A nanobody against an AraC/XylS-type helix-turn-helix protein

The starting design was a nanobody of 121 residues, seated against the helices and an adjoining loop of an HTH araC/xylS-type domain-containing protein from Gammaproteobacteria. None of these binders was made or assayed; all structures and binding effects were predicted.

Target sequence: MGRLPISLASEILNMHVRTIQRRLEQEGVVYKTLIEEMVLEQVLELLKQPDLSITQVGAKMGYSDSSHFTRAFKRQMNMTPRQYRKENLES

Starting nanobody: EVQLVESGGGVVQPGGSLRLSCAASGFTFSNAQLYWYRQAAGIERELIARIGLSGMTTYVDSVKGRFTISRDNSENTMYLQMNSLRAEDTGLYYCAARDVANPSLDDGAYWGQGTLVTVSS

Modelled complex:
């Protein structure tokens, strides 16, 4: 389980927080996964910035604990944020 | 019973193209995150492309610009278009699916048996 960053999702989707919360309550894990995928796209762009640490990227996405961020990221990507950065930053 | 069946592999010259297909059954395809992996001889299976429920795609750097993952939910099929193939692309290509509405007990994915791609002159 990863924490859904509602405020960031609101900005990316151009939707009010209230609307996102209502949809999550009504539609469950499939809608949550759709939102998480769209937020993940923003995470991947942040990981391409070499001056942001993995911890700083997690903090921007609303994670106070980098291990929680890493676990959520790995569930979606089947690799850690550090692995993704290495493959996509240093090519 | 969940089934993922890859097809479209074969022998091709460097610079050539192949299109792989992964036909799925036994789960709600539109609720699945979908993946292509490849495995070269003596190496661990590596993720090369991902496509989500939203259609969002990600690729490892070695295939970006050359490979395109896509999905057709009406046909329960995922594709991998492989262009500008190189010798290092040789390997066994697997499709995988993770049904987000009905995940396995250990967050595992369903796997196909693989289709062989050989790039040689």
């Amino acid at each position: 389980m990863g924490r859904l960053p509602i405020s960031l999702a609101s900005e990316i989707l151009n939707m009010h927080v209230r609307t996102i919360q209502r949809r999550l309550e009504q539609e469950g894990v499939v809608y949550k996964t759709l939102i998480e995928e769209m937020v993940l796209e923003q995470v991947l762009e942040l990981l391409k910035q070499p001056d942001l640490s993995i911890t700083q990227v997690g903090a921007k996405m609303g994670y106070s604990d980098s291990s929680h961020f890493t676990r959520a990221f790995k569930r979606q990507m089947n690799m850690t944020p550090r692995q993704y950065r290495k493959e996509n930053l240093e090519s | 019973e969940v089934q993922l069946v890859e097809s479209g592999g074969g022998v091709v010259q460097p610079g050539g193209s192949l299109r792989l297909s992964c036909a799925a059954s036994g789960f709600t395809f539109s609720n699945a995150q979908l993946y292509w992996y490849r495995q070269a001889a003596g190496i661990e299976r590596e993720l090369i492309a991902r496509i989500g429920l939203s259609g969002m795609t990600t690729y490892v750097d070695s295939v970006k610009g050359r490979f395109t993952i896509s999905r057709d939910n009406s046909e329960n099929t995922m594709y991998l278009q492989m262009n500008s193939l190189r010798a290092e692309d040789t390997g066994l290509y697997y499709c995988a699916a993770r049904d987000v509405a009905n995940p396995s007990l250990d967050d595992g994915a369903y796997w196909g048996q693989g289709t062989l791609v050989t790039v040689s002159s």

Numbering runs sequentially along each chain, without an antibody scheme. Target E37 was a polar hub, forming a salt bridge with binder R50 and hydrogen bonds with binder Q33, S54 and the L53 backbone. Binder Q33 and R50 also bonded to target Q76, and binder Y37 and R98 to target N78. Around these bonds, L53, M56 and T58 of CDR2 and V100 of CDR3 supplied packing. This design was the first incumbent, the best so far, against which a mutant was judged.

The first mutant combined R50→I, L53→T and R98→N, and its predicted engagement with the target faded sharply. No reliable pose emerged. Isoleucine could not reproduce the bonds from R50 to target E37 and Q76, threonine offered less to bury against target T33 and L34, and asparagine may have fallen short of target N78. Any of these could have contributed, and none was kept.

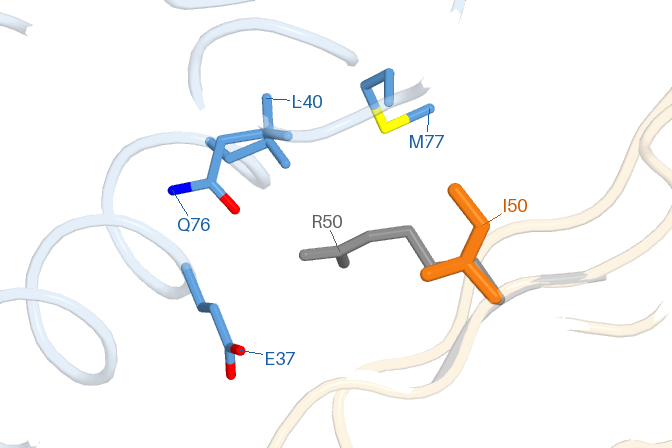
R50→I, overlaid on the earlier pose, with the old side chain gray, the new one orange, and target E37, L40, Q76 and M77 blue. Throughout, dashed lines are the polar contacts of just the one model drawn; some don't hold up in repeat predictions, and the text doesn't count them.

Once T58→R was made, the modelled interaction stayed about level with the incumbent's. Threonine had rested on target L44 and M77; arginine kept M77 and bonded to its backbone. The pose shifted, however, and binder Y37 and K64 lost their bonds to target N78 and N88, perhaps cancelling the gain. T58 stayed.

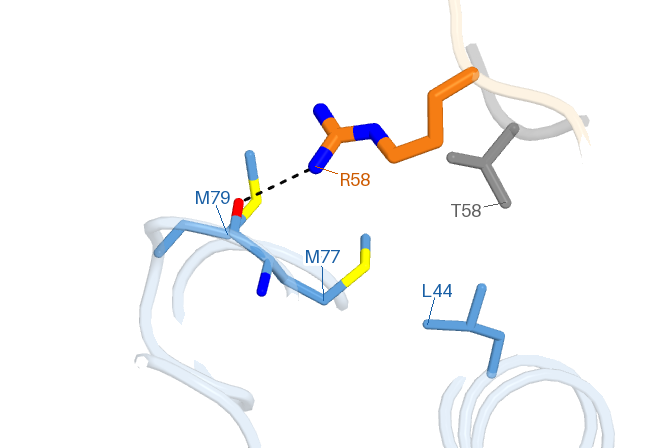
T58→R beside target L44, M77 and M79.

When L53→V was introduced, the computed verdict was essentially no change, and leucine was retained. Valine gave up target T33 but kept the packing on target L34 and the backbone bond to target E37, which needed no particular side chain.

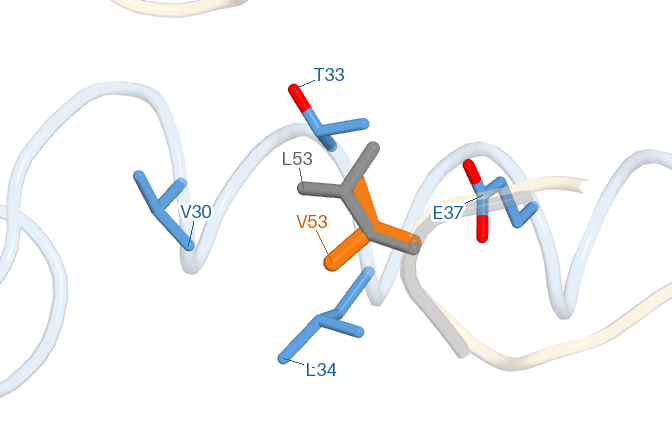
L53→V beside target V30, T33, L34 and E37.

With T58→H, the nanobody was predicted to bind about equally well. The ring traded target L44 for Y84 while keeping M77, and binder Y37 lost its bond to target N78. The exchange was not adopted.

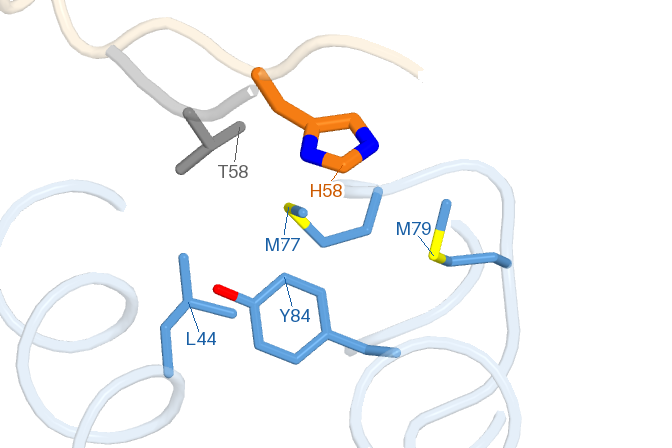
T58→H beside target L44, M77, M79 and Y84.

Versus the incumbent, the mutant with L53→I, T58→W and L105→P was predicted to be the stronger binder, and it took over. Isoleucine repeated leucine's contacts, and position 105 had no stable partner before or after. Tryptophan left target L44 and spread over M77, M79 and Y84. A broad indole suits such a methionine-rich, aromatic surface, although this mutant alone could not assign the credit.

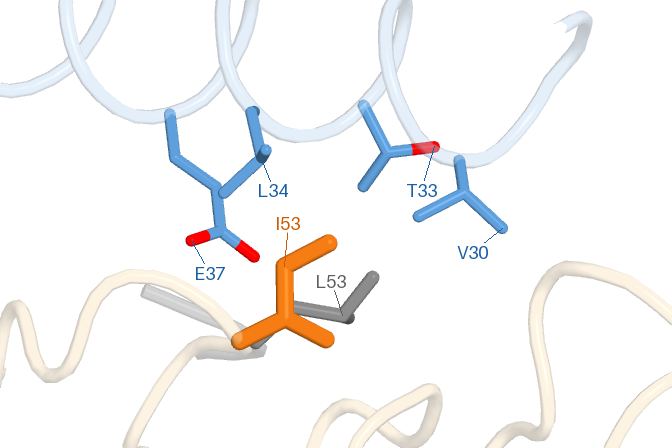
L53→I beside target V30, T33, L34 and E37.

With Q33→V and G52→Y, predicted engagement fell steeply, and the pair was discarded. The mutant could not be placed with confidence. Valine lacked the amide that had bonded to target E37, and G52 had just grazed that same glutamate, so a tyrosine there may have crowded it.

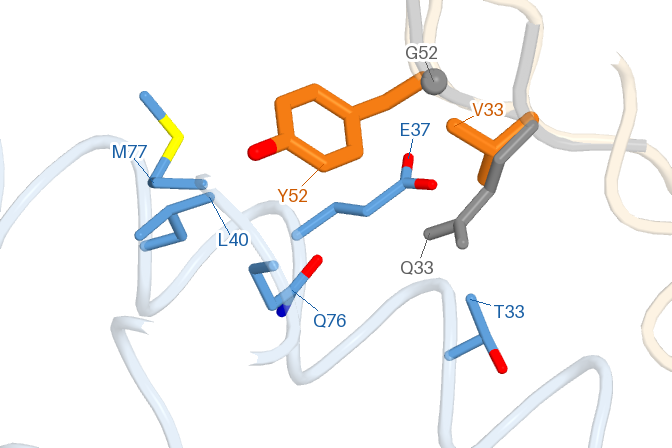
G52→Y and Q33→V, overlaid on the earlier pose, beside target T33, E37, L40, Q76 and M77.

Once S54→N and W58→I were made, the modelled interaction was undermined, and neither was kept. Asparagine preserved the backbone bond to target E37 but lost the one from serine's hydroxyl. Isoleucine touched target M77 without reaching M79 or Y84. Either loss could explain the decline.

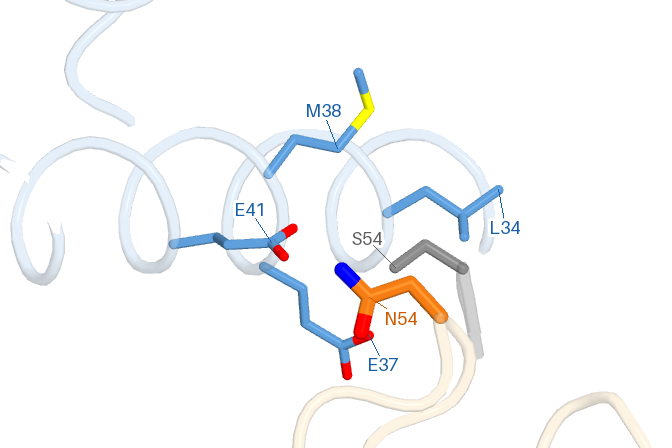
S54→N beside target L34, E37, M38 and E41.

For R50→Y, the computed verdict was little change. Arginine had bonded to the side chain and backbone of target Q76 and lain against M77. Tyrosine bonded to target E37 instead, and binder D61 met target N88, which apparently compensated. R50 remained.

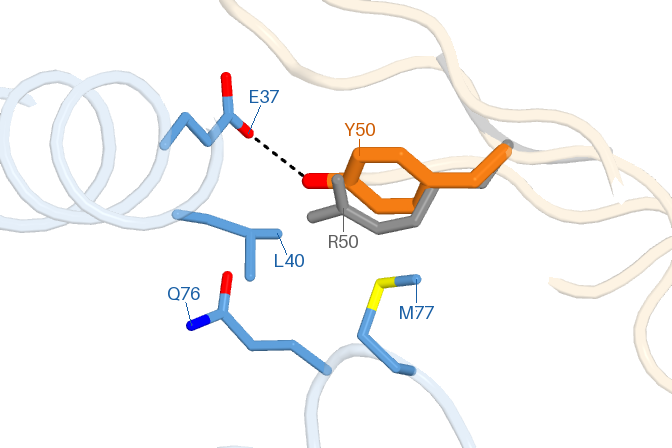
R50→Y beside target E37, L40, Q76 and M77.

With I53→L and P105→L, the nanobody was expected to bind about as well, and the incumbent stood. L53 kept target T33 and the backbone bond to E37, while position 105 still had no partner. These reversions left W58 as the only difference from the start, pointing to tryptophan as the main source of the earlier gain.

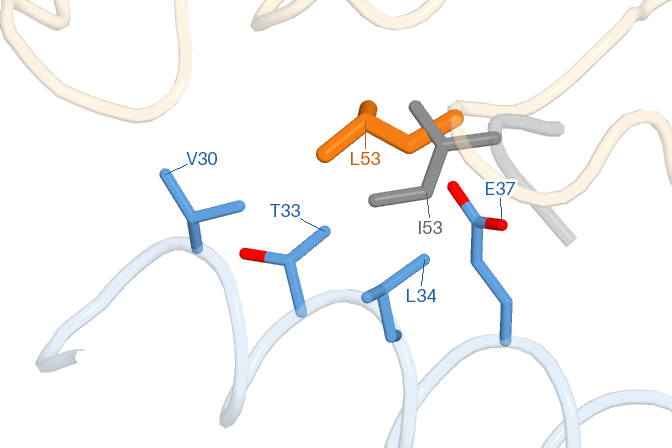
I53→L beside target V30, T33, L34 and E37.

Against the incumbent, the P103→E mutant was predicted to be the stronger binder and was carried forward. Proline had made no lasting contact, whereas glutamate lay against target V29. Binder Y35 gained bonds to the backbone of target R75 and Q76 and contact with M77, although binder W58 left target M79 and binder V100 left target V30. The benefit may have come partly from this resettling.

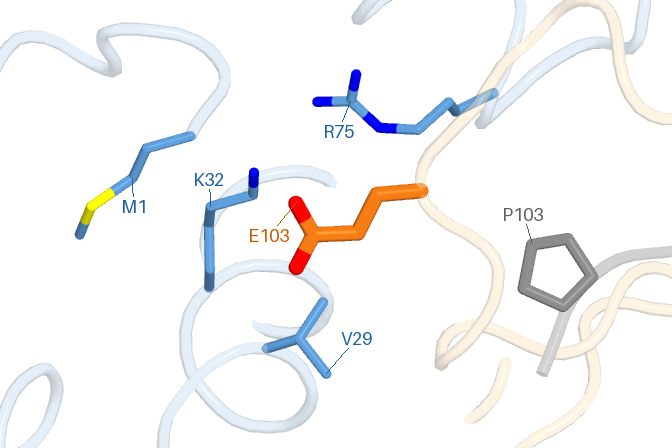
P103→E, with the old binder overlaid on the new pose, beside target M1, V29, K32 and R75.

The E103→R mutant's predicted engagement faded, so glutamate stayed. Arginine lost target V29 and found no steady replacement, though binder R98 gained a bond to the backbone of target R75. With that target arginine nearby, a negative charge may have suited position 103 better than a positive one.

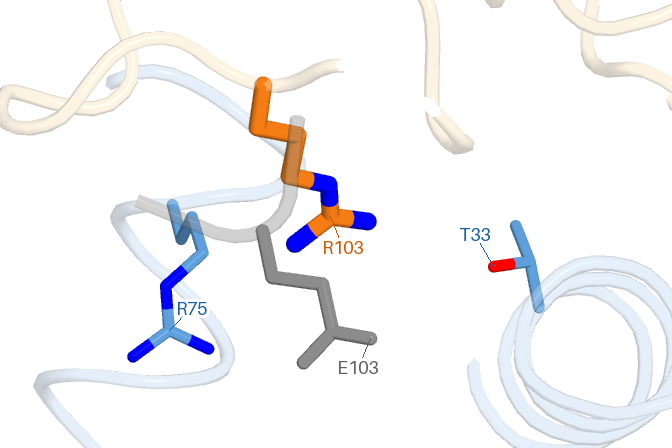
E103→R, with the old binder overlaid on the new pose, beside target T33 and R75.

Once G52→H, V100→L and P105→E were made, the modelled interaction was severely undermined, and all were dropped. L100 kept target T33 and added a backbone bond to target R75, while E105 lost a contact that proline had by now made with target R71. Histidine pressed against target T33, L34 and E37, and the bonds to E37 from binder Q33 and the I53 and S54 backbones disappeared. Bulk at position 52 seemed to have displaced the glutamate from its partners.

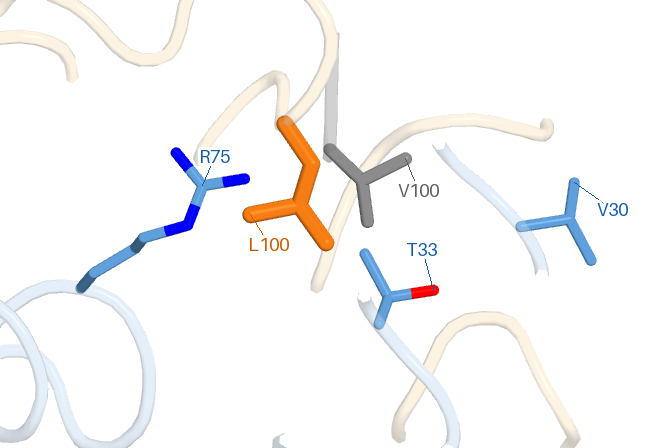
V100→L beside target V30, T33 and R75.

When G108→A was introduced, the computed verdict was no appreciable change. Neither residue made a stable target contact from this CDR3 position, and glycine was kept.

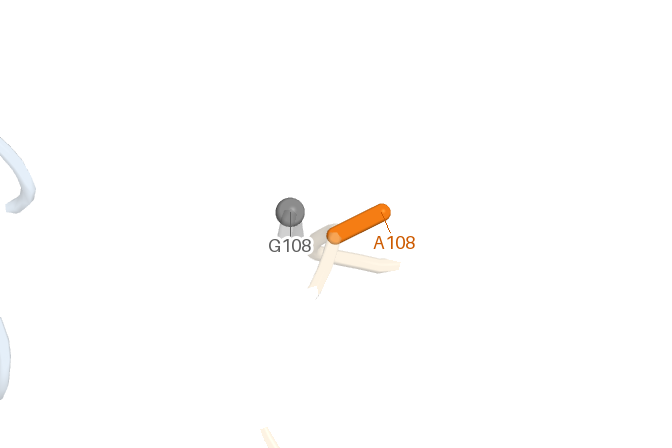
G108→A, with no target residue close enough to be drawn.

With G52→R, I53→L and W58→Y, the nanobody was predicted to bind far worse, and the set was rejected. No dependable pose was found. Leucine at 53 had been tolerated before, so suspicion fell on arginine crowding target E37, although tyrosine may also have failed to replace tryptophan on target M77, Y84 and N88.

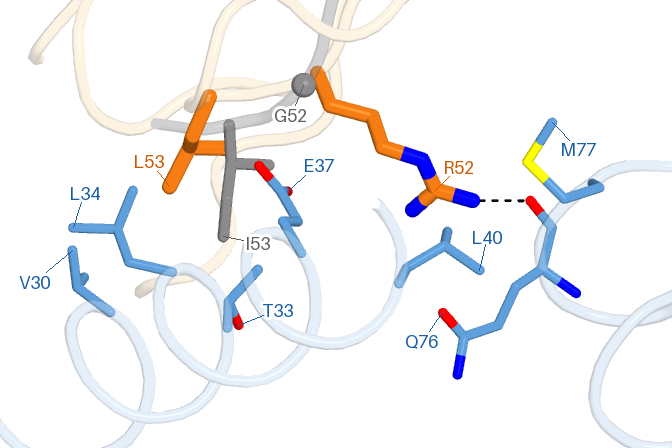
I53→L and G52→R beside target V30, T33, L34, E37, L40, Q76 and M77.

The mutant with W58→T and P105→A was expected to be the weaker binder, and the incumbent held. Alanine maintained the contact with target R71. Tryptophan had covered target M77, Y84 and N88 and hydrogen-bonded to Y84, but threonine reached only M77. Binder Q33 also lost its bond to target Q76. The missing indole was the likelier cause, given its earlier benefit.

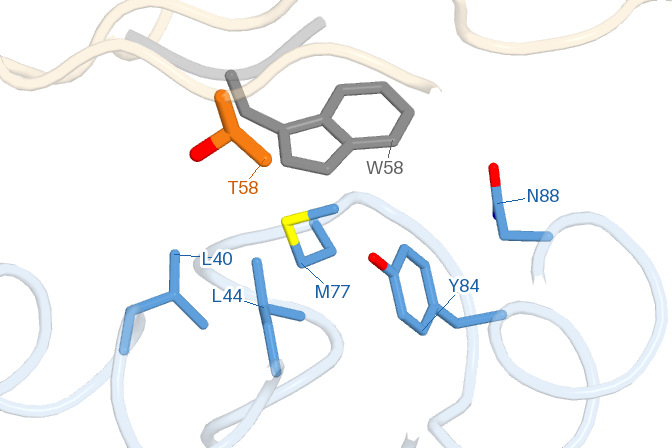
W58→T beside target L40, L44, M77, Y84 and N88.

The Y35→W mutant's predicted engagement remained steady, and tyrosine stayed in CDR1. Tryptophan kept the bond to target Q76's backbone and the packing on N78, but gave up R75 and M77. Binder E103 and L47 picked up those two residues, possibly balancing the loss.

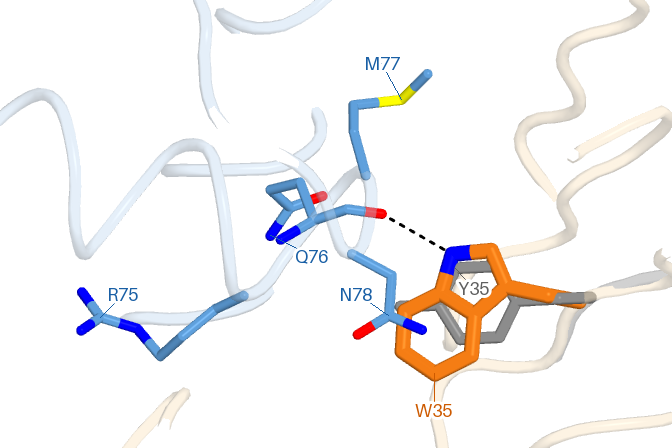
Y35→W beside target R75, Q76, M77 and N78.

Once M56→R and A109→L were made, the modelled interaction was strengthened, and this mutant became the incumbent. Methionine had lain on target E37 and L40; arginine stretched along E37, M38 and E41, forming a salt bridge with E41. In CDR3, leucine settled against target N78, which alanine had only brushed. The charge pairing, the added packing or both may have helped.

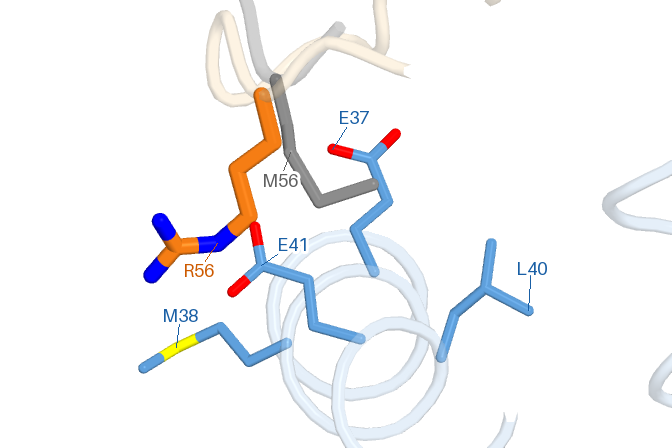
M56→R beside target E37, M38, L40 and E41.

When W58→L and R98→Y were introduced, the computed verdict was severe impairment, and neither was adopted. Leucine reached target L44 and M77 but forfeited Y84 and N88. Tyrosine still lay on target R75, without arginine's bonds to its backbone and to N78. Both losses plausibly mattered.

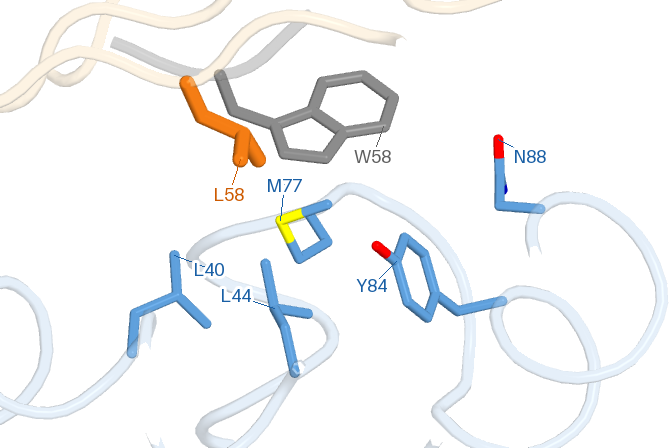
W58→L beside target L40, L44, M77, Y84 and N88.

With G52→R and R98→P, the nanobody was predicted to bind much worse, and the incumbent stood. Without a trustworthy pose, the cause was uncertain. Arginine again put bulk beside target E37, while proline could not reproduce R98's bonds to target R75 and N78 and may have distorted CDR3.

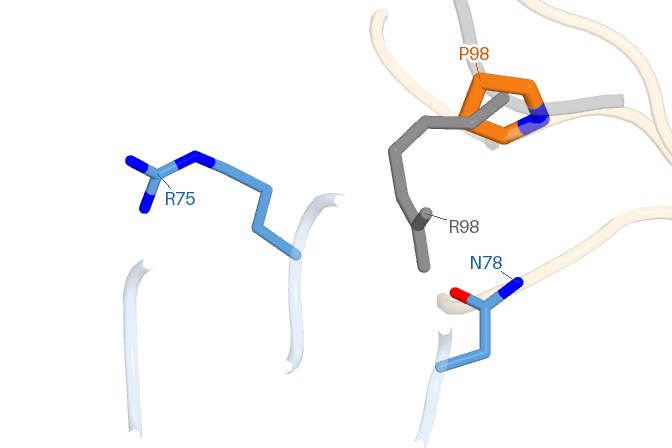
R98→P, overlaid on the earlier pose, beside target R75 and N78.

The best design overall carried L53→I, M56→R, T58→W, P103→E, L105→P and A109→L. It was predicted to bind far better than the start, with moderate confidence in its modelled interface.

Final nanobody: EVQLVESGGGVVQPGGSLRLSCAASGFTFSNAQLYWYRQAAGIERELIARIGISGRTWYVDSVKGRFTISRDNSENTMYLQMNSLRAEDTGLYYCAARDVANESPDDGLYWGQGTLVTVSS

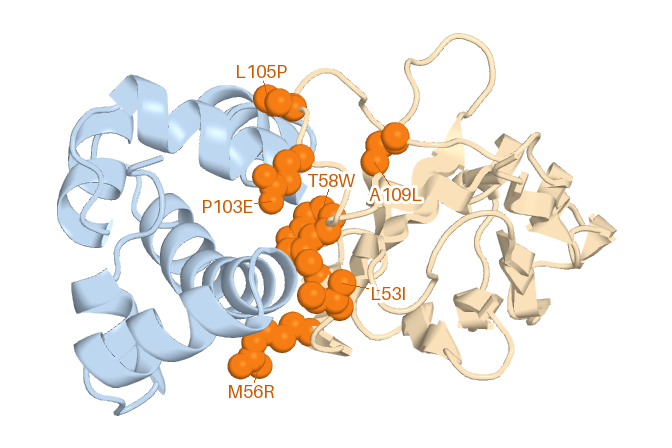
The final complex, with the target pale blue, the binder pale orange, and the side chains that differ from the start as orange spheres.

The predictions favored a polar core, with binder Q33, S54 and the CDR2 backbone bonded to target E37, binder Q33, Y35 and R50 to target Q76, and binder Y37 and R98 to target N78. Around it, they preferred tryptophan at 58 against target M77, Y84 and N88, glutamate at 103 and, as a pair, arginine at 56 facing target E41 with leucine at 109 on target N78. Position 53 accepted leucine, isoleucine or valine. They argued against shrinking W58, placing arginine at 103 and, from combined substitutions only, replacing R98 or G52. Every mutant with a bulky residue at 52 fared far worse, which suggested leaving glycine there so that target E37 has room to meet its partners.